# Tuning a nanobody against a mycobacterial DUF222 protein

The target is a DUF222 domain-containing protein from Mycobacterium, or possibly one domain of it: MSAISEHRTATGVDDDLELLGEQITALRELGQRDDEVSDEQIYDFSIRWGTALAGRLRRLAHYSALGLLDAADEVGFHTLRKELNEVSTLIDRFKLSRPRLATEVSPSRRHLRTA

The starting binder is a nanobody: QVQLVETGGGLVQPGGSLRLSCTASGFVLSKLDMRWVRQAPGKGLEWLSGIDLWFGTITYADSVKGRFTISRDNAKNTLYLQMNSLQPDDTAVYFCAAQILGLSSPESDLTGLDYWGQGTQVTVSS

Here is the predicted structure of the unmutated complex.
């Protein structure tokens, strides 16, 4: 009758990892063909990206912090974190939400001549 | 049961030093964005310092830079704040707090902090 671990069990982790991986792949594809993609398509992607981070990535981070991920899922989450770091330039280029990589000091805005 | 407990506060003379500790139970402290925050009497919350989840990047508010040092001991699941050159204006309740995942917000944004300790009082008085 009762499912003993349902309250404190990491559920949906495989789906979360898969969906987030698909978003990273889609971001890399955008980076290869951004001159063929409309502003509307970039905006639509940015909403899906932001939703996935706020929901699925945040949930995975919480499960990991609570020690609820098994060893295989911790490896999958570690790989995902590495991939997110690898696409950080693309995240910035398309002005997407990103995990905080906090800096100690904001550079002077006068000296930032890029986009 | 997730809990953050601050210790190490107390009464100190101007120019003195204290080290605050924040011990976590029920979660792995190194897998969260950690912050030190204070509230002076009659004032709002003030962000002081943080260590971020991914690469352990450390940031400080201008008001404490050079005087306060944040650090972390993962084996003890404990966050520290070393406070030097304390002045009466540093009198406050000091909190540690945690954010599950920071997304594109500045370190000083306190609205996303998910877990808070009960705080420890620091009083700087001659």
């Amino acid at each position: 009758m009762s499912a003993i671990s349902e309250h404190r069990t990491a559920t949906g982790v495989d789906d979360d990892l898969e969906l987030l991986g698909e978003q990273i792949t889609a971001l890399r594809e955008l980076g290869q063909r951004d001159d063929e993609v409309s502003d509307e398509q970039i905006y639509d992607f940015s909403i899906r990206w932001g939703t996935a981070l706020a929901g699925r990535l945040r949930r995975l981070a919480h499960y990991s912090a609570l020690g609820l991920l098994d060893a295989a899922d911790e490896v999958g989450f570690h790989t995902l974190r590495k991939e997110l770091n690898e696409v950080s330039t693309l995240i910035d280029r398309f002005k997407l939400s990103r995990p905080r990589l906090a800096t100690e000091v904001s550079p002077s805005r006068r000296h930032l001549r890029t986009a | 049961q997730v809990q953050l407990v601050e210790t190490g506060g107390g009464l100190v003379q101007p120019g003195g030093s204290l080290r605050l500790s924040c011990t976590a139970s029920g979660f792995v402290l190194s897998k969260l964005d950690m912050r030190w925050v204070r509230q002076a009497p009659g004032k709002g919350l003030e962000w002081l310092s943080g260590i971020d989840l991914w690469f352990g990047t450390i940031t400080y508010a201008d008001s404490v830079k050079g005087r306060f040092t944040i650090s972390r001991d993962n084996a003890k699941n404990t966050l520290y704040l070393q406070m030097n050159s304390l002045q009466p204006d540093d009198t406050a309740v000091y909190f540690c707090a945690a954010q599950i995942l920071g997304l594109s917000s500045p370190e000083s944004d306190l609205t996303g902090l998910d877990y808070w300790g009960q705080g420890t009082q620091v009083t700087v008085s001659s």

The site combines a helical surface, including target Arg58, His62, Ala65 and Arg81, with a loop running from Leu96 to Ala102. The nanobody's first binding loop, CDR1, meets the helices, while CDR2 and CDR3 reach both parts. Numbering is sequential along each chain and follows no antibody scheme. All structures and outcomes here are a model's predictions, plausible but untested by experiment.

## Design 1: Lys31→Ile

Lys31→Ile is expected to give a much weaker binder than the start. This CDR1 lysine packs against target Ser64 and Ala65, hydrogen-bonds to Ser64 and forms a salt bridge with Glu74. Isoleucine can make neither polar interaction, which may be why no reliable pose emerges.

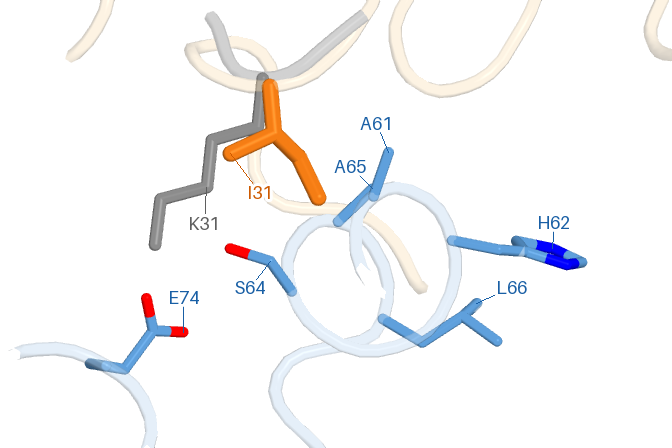
Lys31→Ile laid onto the earlier pose near target Ser64, Ala65 and Glu74, with the old side chain gray, the new one orange and target residues blue. Here and below, any dashes link polar atoms that lie close in one sampled model; the discussion ignores those that don't recur across predictions.

## Design 2: Leu103→Val

With Leu103→Val, the modelled interaction gets much weaker. The CDR3 leucine rests against target Leu53 and Pro99. Valine is also hydrophobic but probably too short to span them, although the variant's placement is uncertain.

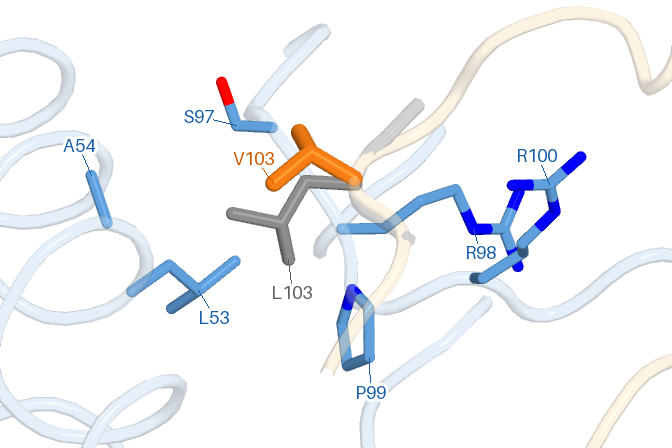
Leu103→Val beside target Leu53, Ala54 and Pro99.

## Design 3: Thr57→Met + Leu103→Thr

Thr57→Met + Leu103→Thr ranks far below the start and has no dependable pose. Methionine enlarges a CDR2 residue that touches target Ala102, while threonine puts a short, polar side chain in the leucine's hydrophobic spot. Lost reach would fit the valine result, but either substitution could contribute.

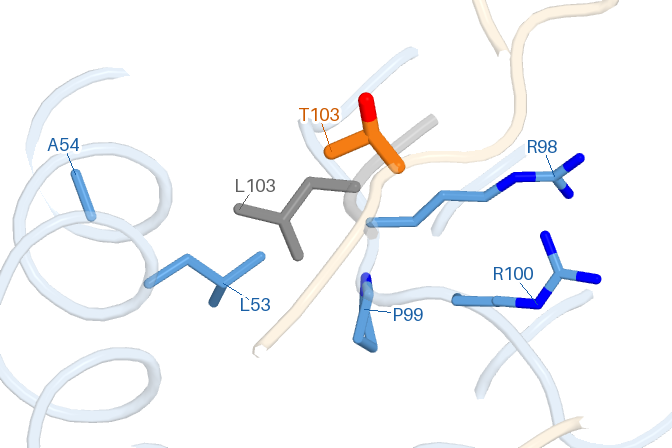
Leu103→Thr near target Leu53 and Pro99.

## Design 4: Thr57→Arg + Gln99→Glu

Thr57→Arg + Gln99→Glu comes out behind in the prediction. In the start, binder Thr57 lies against target Ala102, and Gln99 of CDR3 hydrogen-bonds to target Arg100. Glutamate looks like a natural partner for that arginine, but with paired substitutions and no trustworthy structure, the cause of the drop stays open.

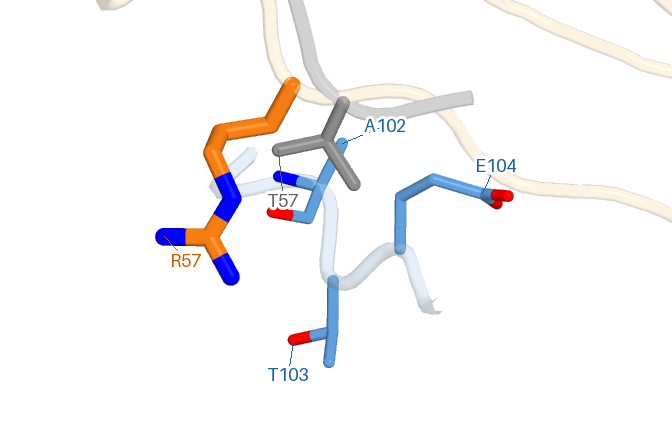
Thr57→Arg with target Ala102, Thr103 and Glu104.

## Design 5: Ser104→Arg

Ser104→Arg ranks far lower, and the model cannot settle on a complex. This CDR3 serine pairs its backbone with that of target Arg98 and also bonds to it through its hydroxyl. A long, positive side chain probably sits poorly beside target Arg98 and Arg100.

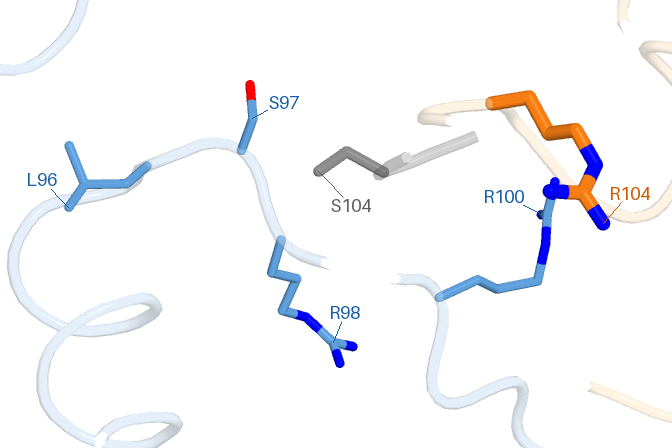
Ser104→Arg laid onto the earlier pose, near target Ser97, Arg98 and Arg100.

## Design 6: Ser104→Thr

The Ser104→Thr design is expected to be a weaker binder. Threonine retains a hydroxyl that could bond to target Arg98, but adds a methyl group close to the backbone. That branch may crowd the paired chains, though there is no firm pose to confirm it.

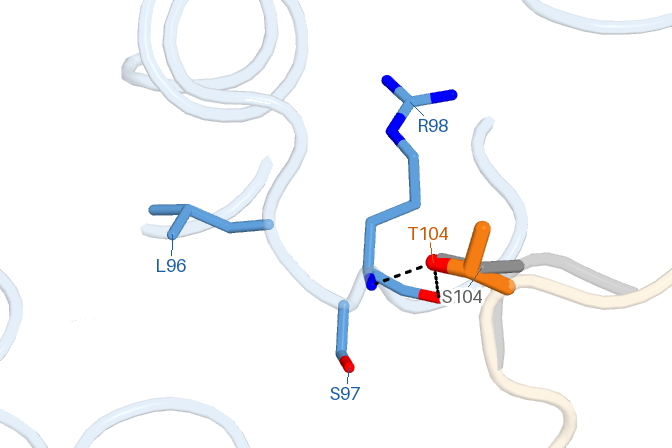
Ser104→Thr beside target Leu96, Ser97 and Arg98.

## Design 7: Glu107→Tyr + Tyr115→Ser

Glu107→Tyr + Tyr115→Ser falls far behind in the prediction, with its placement unresolved. In the starting CDR3, Glu107 only grazes target Arg100 and Thr103, while Tyr115 hydrogen-bonds to target His62. Serine is probably too short for that bond, and removing a negative charge near Arg100 may also matter.

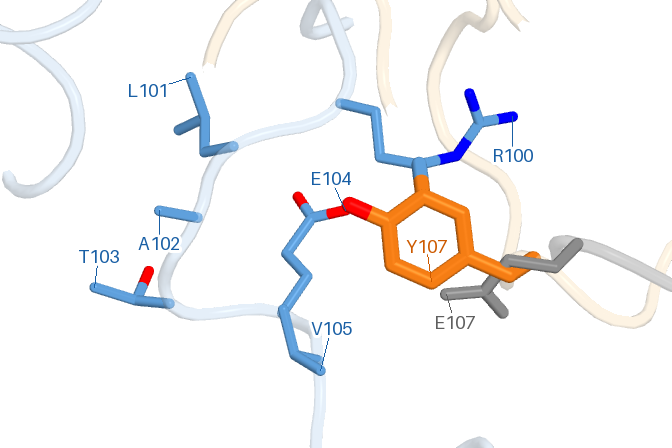
Glu107→Tyr along the target stretch from Arg100 to Val105.

## Design 8: Asp52→Lys

After Asp52→Lys, the modelled interaction is much weaker and no convincing pose remains. The CDR2 aspartate lies against target Arg100, so reversing its charge likely turns attraction into repulsion.

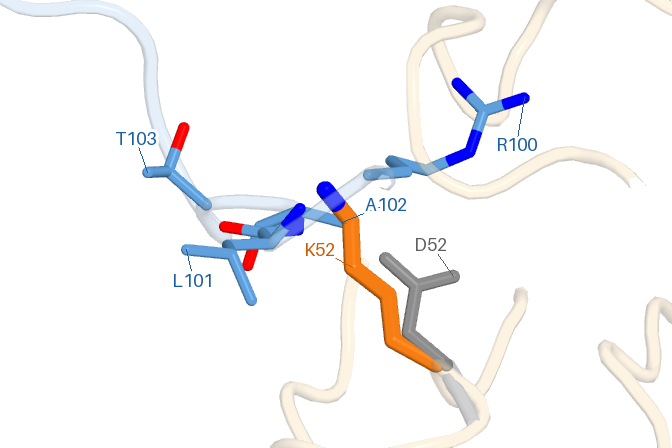
Asp52→Lys laid onto the earlier pose, near target Arg100 and Leu101.

## Design 9: Tyr115→Val

Tyr115→Val ranks far below the start. The model cannot place this variant reliably, but valine has neither the reach nor the hydroxyl to bond with target His62, a plausible reason for the loss.

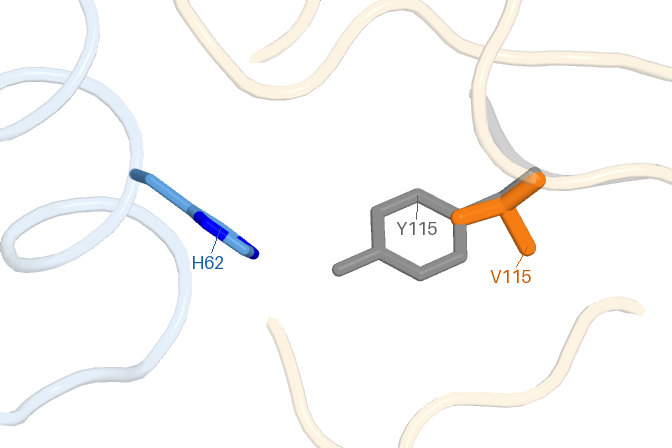
Tyr115→Val laid onto the earlier pose, beside target His62.

## Design 10: Phe55→Pro

A much weaker binder is expected from Phe55→Pro. The CDR2 phenylalanine leans on target Asn85. Proline removes the aromatic ring and restricts the backbone, so lost packing or a reshaped loop could be responsible. The structure is too uncertain to tell.

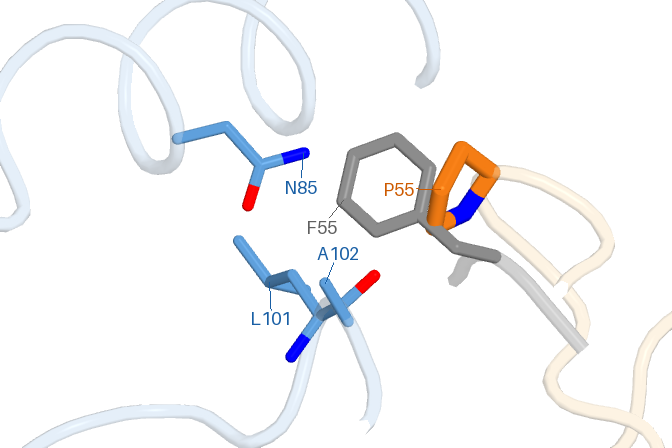
Phe55→Pro with target Asn85, Leu101 and Ala102.

## Design 11: Trp54→Tyr

Trp54→Tyr comes out far behind in the prediction, leaving the start as the running best. The CDR2 tryptophan packs against target Arg81 and Leu101. Tyrosine yields no clear pose, perhaps because its smaller ring cannot cover the same surface.

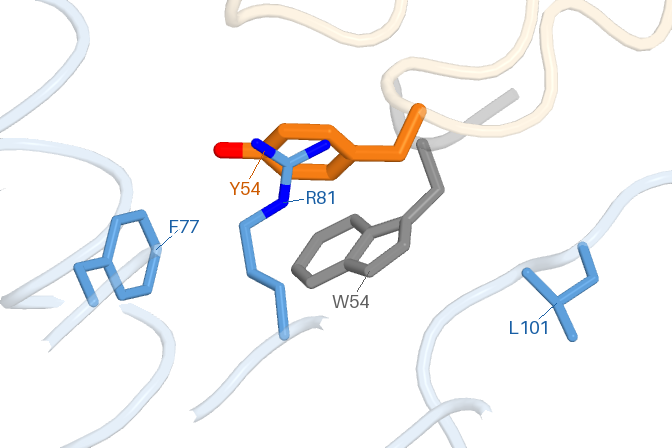
Trp54→Tyr laid onto the earlier pose, among target Phe77, Arg81 and Leu101.

## Design 12: Ser104→Asp

With Ser104→Asp, the modelled interaction gets stronger, and this design becomes the running best. Aspartate keeps the hydrogen bonds to the backbone of target Arg98 and adds packing and a hydrogen bond with target Ser97. Compact, negative and lacking threonine's early branch, it seems to suit this arginine-bearing loop.

Elsewhere, binder Thr57 gains contact with target Thr103. Binder Phe27 leaves target Leu66, and binder Pro106 loses its backbone hydrogen bond to target Arg100.

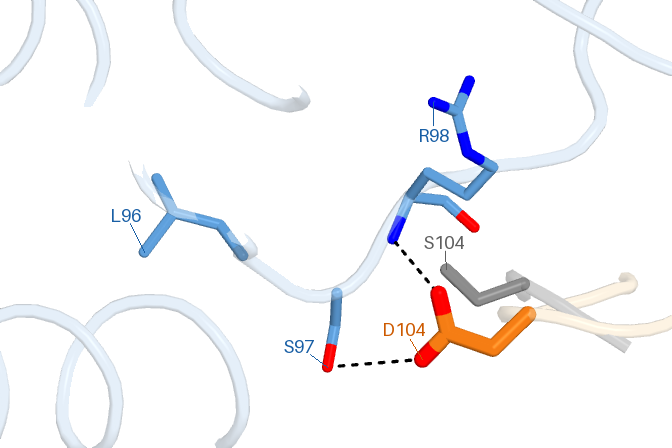
Ser104→Asp beside target Leu96, Ser97 and Arg98.

## Design 13: Tyr115→Leu

Tyr115→Leu ranks far lower than the new running best. The bond to target His62 disappears, and leucine finds no lasting contact. Binder Lys31 also loses its bond to target Ser64, and binder Thr57 its packing on target Thr103. New contacts apparently fail to compensate: binder Phe27 meets target Ala65 and Leu66, and binder Trp54 bonds to the backbone of target Arg100.

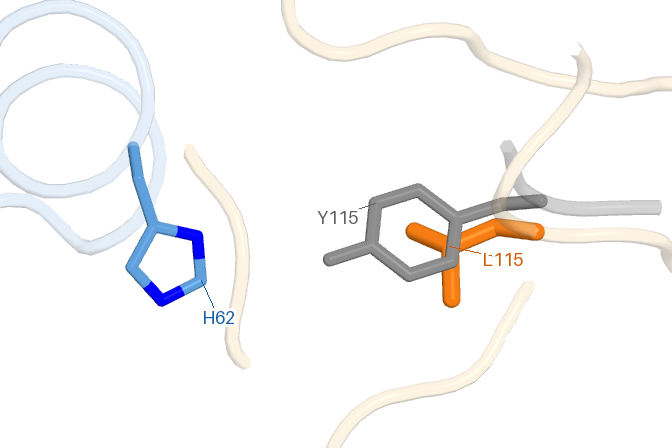
Tyr115→Leu with target His62.

## Design 14: Thr59→Asn

Thr59→Asn is expected to give a weaker binder. This CDR2 threonine has no stable contact, and asparagine merely brushes target Thr103 and Val105. The cost probably lies in an accompanying shift of pose: binder Lys31 and Tyr115 lose their hydrogen bonds to target Ser64 and His62, and binder Ile100 comes off target Arg58.

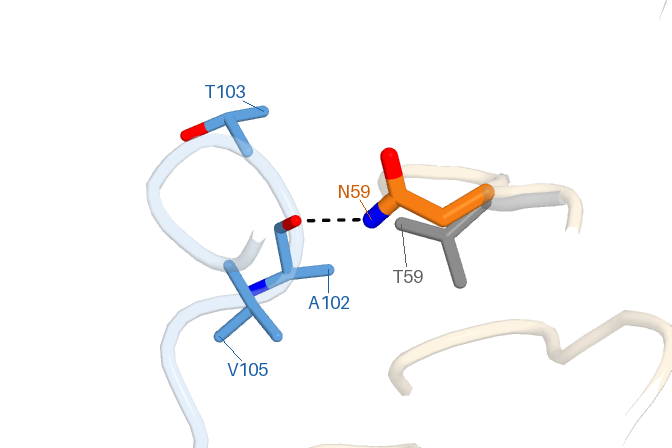
Thr59→Asn near target Ala102, Thr103 and Val105, with the old binder laid onto the new pose.

## Design 15: Leu53→Gln

Leu53→Gln comes out ahead in the prediction and joins Asp104 in the running best. The binder's CDR2 leucine packs against target Arg81, whereas glutamine only skims Arg81 and Ala61. Binder Phe27 regains target Leu66, while binder Thr57 loses target Thr103. A polar side chain may be more comfortable beside the arginine, but the contacts do not clearly explain the gain.

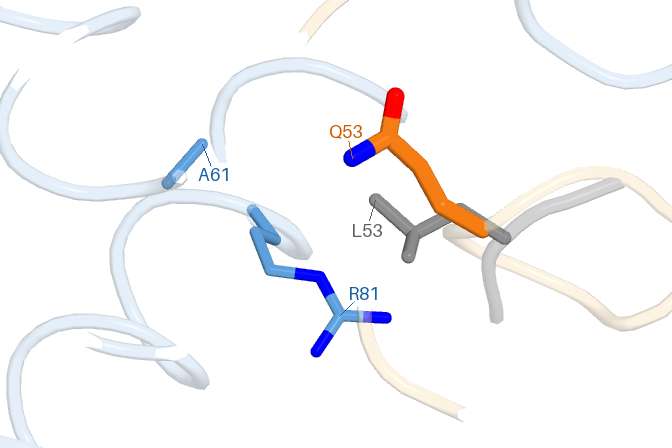
Leu53→Gln with target Ala61 and Arg81.

## Design 16: Ser105→Thr + Glu107→Pro

Ser105→Thr + Glu107→Pro ranks higher, and both CDR3 substitutions are kept. Where Ser105 hydrogen-bonds to target Arg100, Thr105 pairs backbone to backbone with both Arg100 and Ala102. Binder Glu107 packs against Arg100 in the preceding design, while proline only lightly touches Ala102.

The pose shifts, costing binder Val28 its packing on target Ala65, and binder Trp54 and Phe55 theirs on target Leu101. Threonine favors extended backbones and proline limits flexibility, so together they may steady the pairing, though neither can be credited alone.

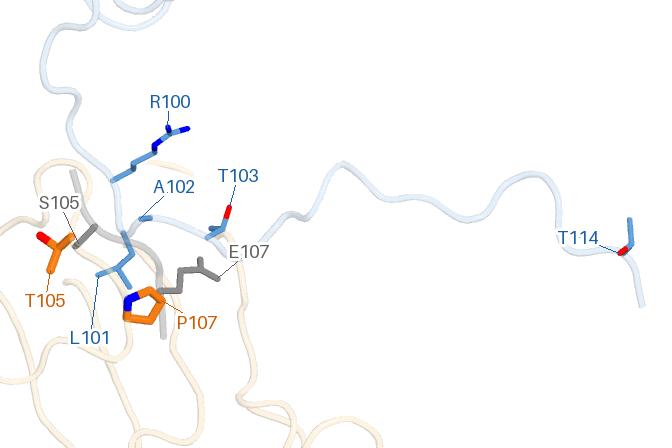
Ser105→Thr + Glu107→Pro near target Arg100, Leu101, Ala102 and Thr103.

## Leu53→Gln + Ser104→Asp + Ser105→Thr + Glu107→Pro

The best design overall carries these substitutions. It has a confidently modelled interface and is expected to be a much stronger binder than the start.

Its sequence is: QVQLVETGGGLVQPGGSLRLSCTASGFVLSKLDMRWVRQAPGKGLEWLSGIDQWFGTITYADSVKGRFTISRDNAKNTLYLQMNSLQPDDTAVYFCAAQILGLDTPPSDLTGLDYWGQGTQVTVSS

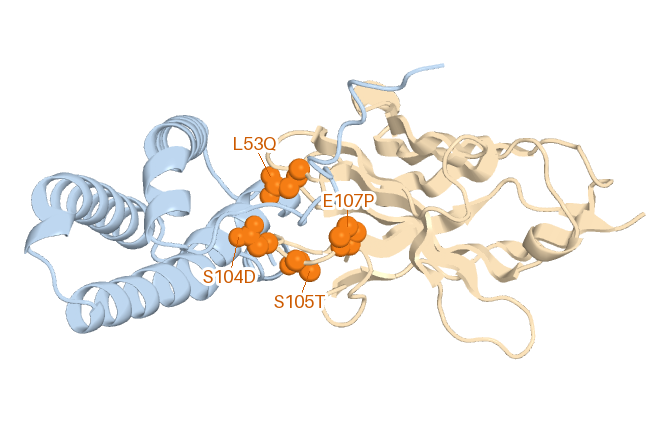
The final complex, with the target pale blue, the binder pale orange and side chains that differ from the start as orange spheres.

## What this target wants from a binder

Along the target loop, the predictions favor backbone pairing: binder Gly102, Asp104 and Thr105 run alongside target Arg98, Arg100 and Ala102. Position 104 does best with a compact acidic side chain, which in the final model also forms a salt bridge with Arg100. Thr105 with Pro107 is favored as a pair, and so is glutamine over leucine at binder position 53.

For packing, the predictions favor large side chains. Binder Leu103 spans target Leu53, Ala54 and Pro99, while the aromatic Trp54 and Phe55 cover the surface around target Arg81 and Asn85. Polar anchors hold the helices, with binder Lys31 reaching target Ser64 and Glu74, and binder Tyr115 reaching target His62. Binder Asp114 pairs with target Arg58, though no design tests it.

The predictions disfavor positive charge at binder positions 52 and 104, threonine's branch at 104, smaller side chains at 54, 55 and 103, and aliphatic replacements for Lys31 or Tyr115.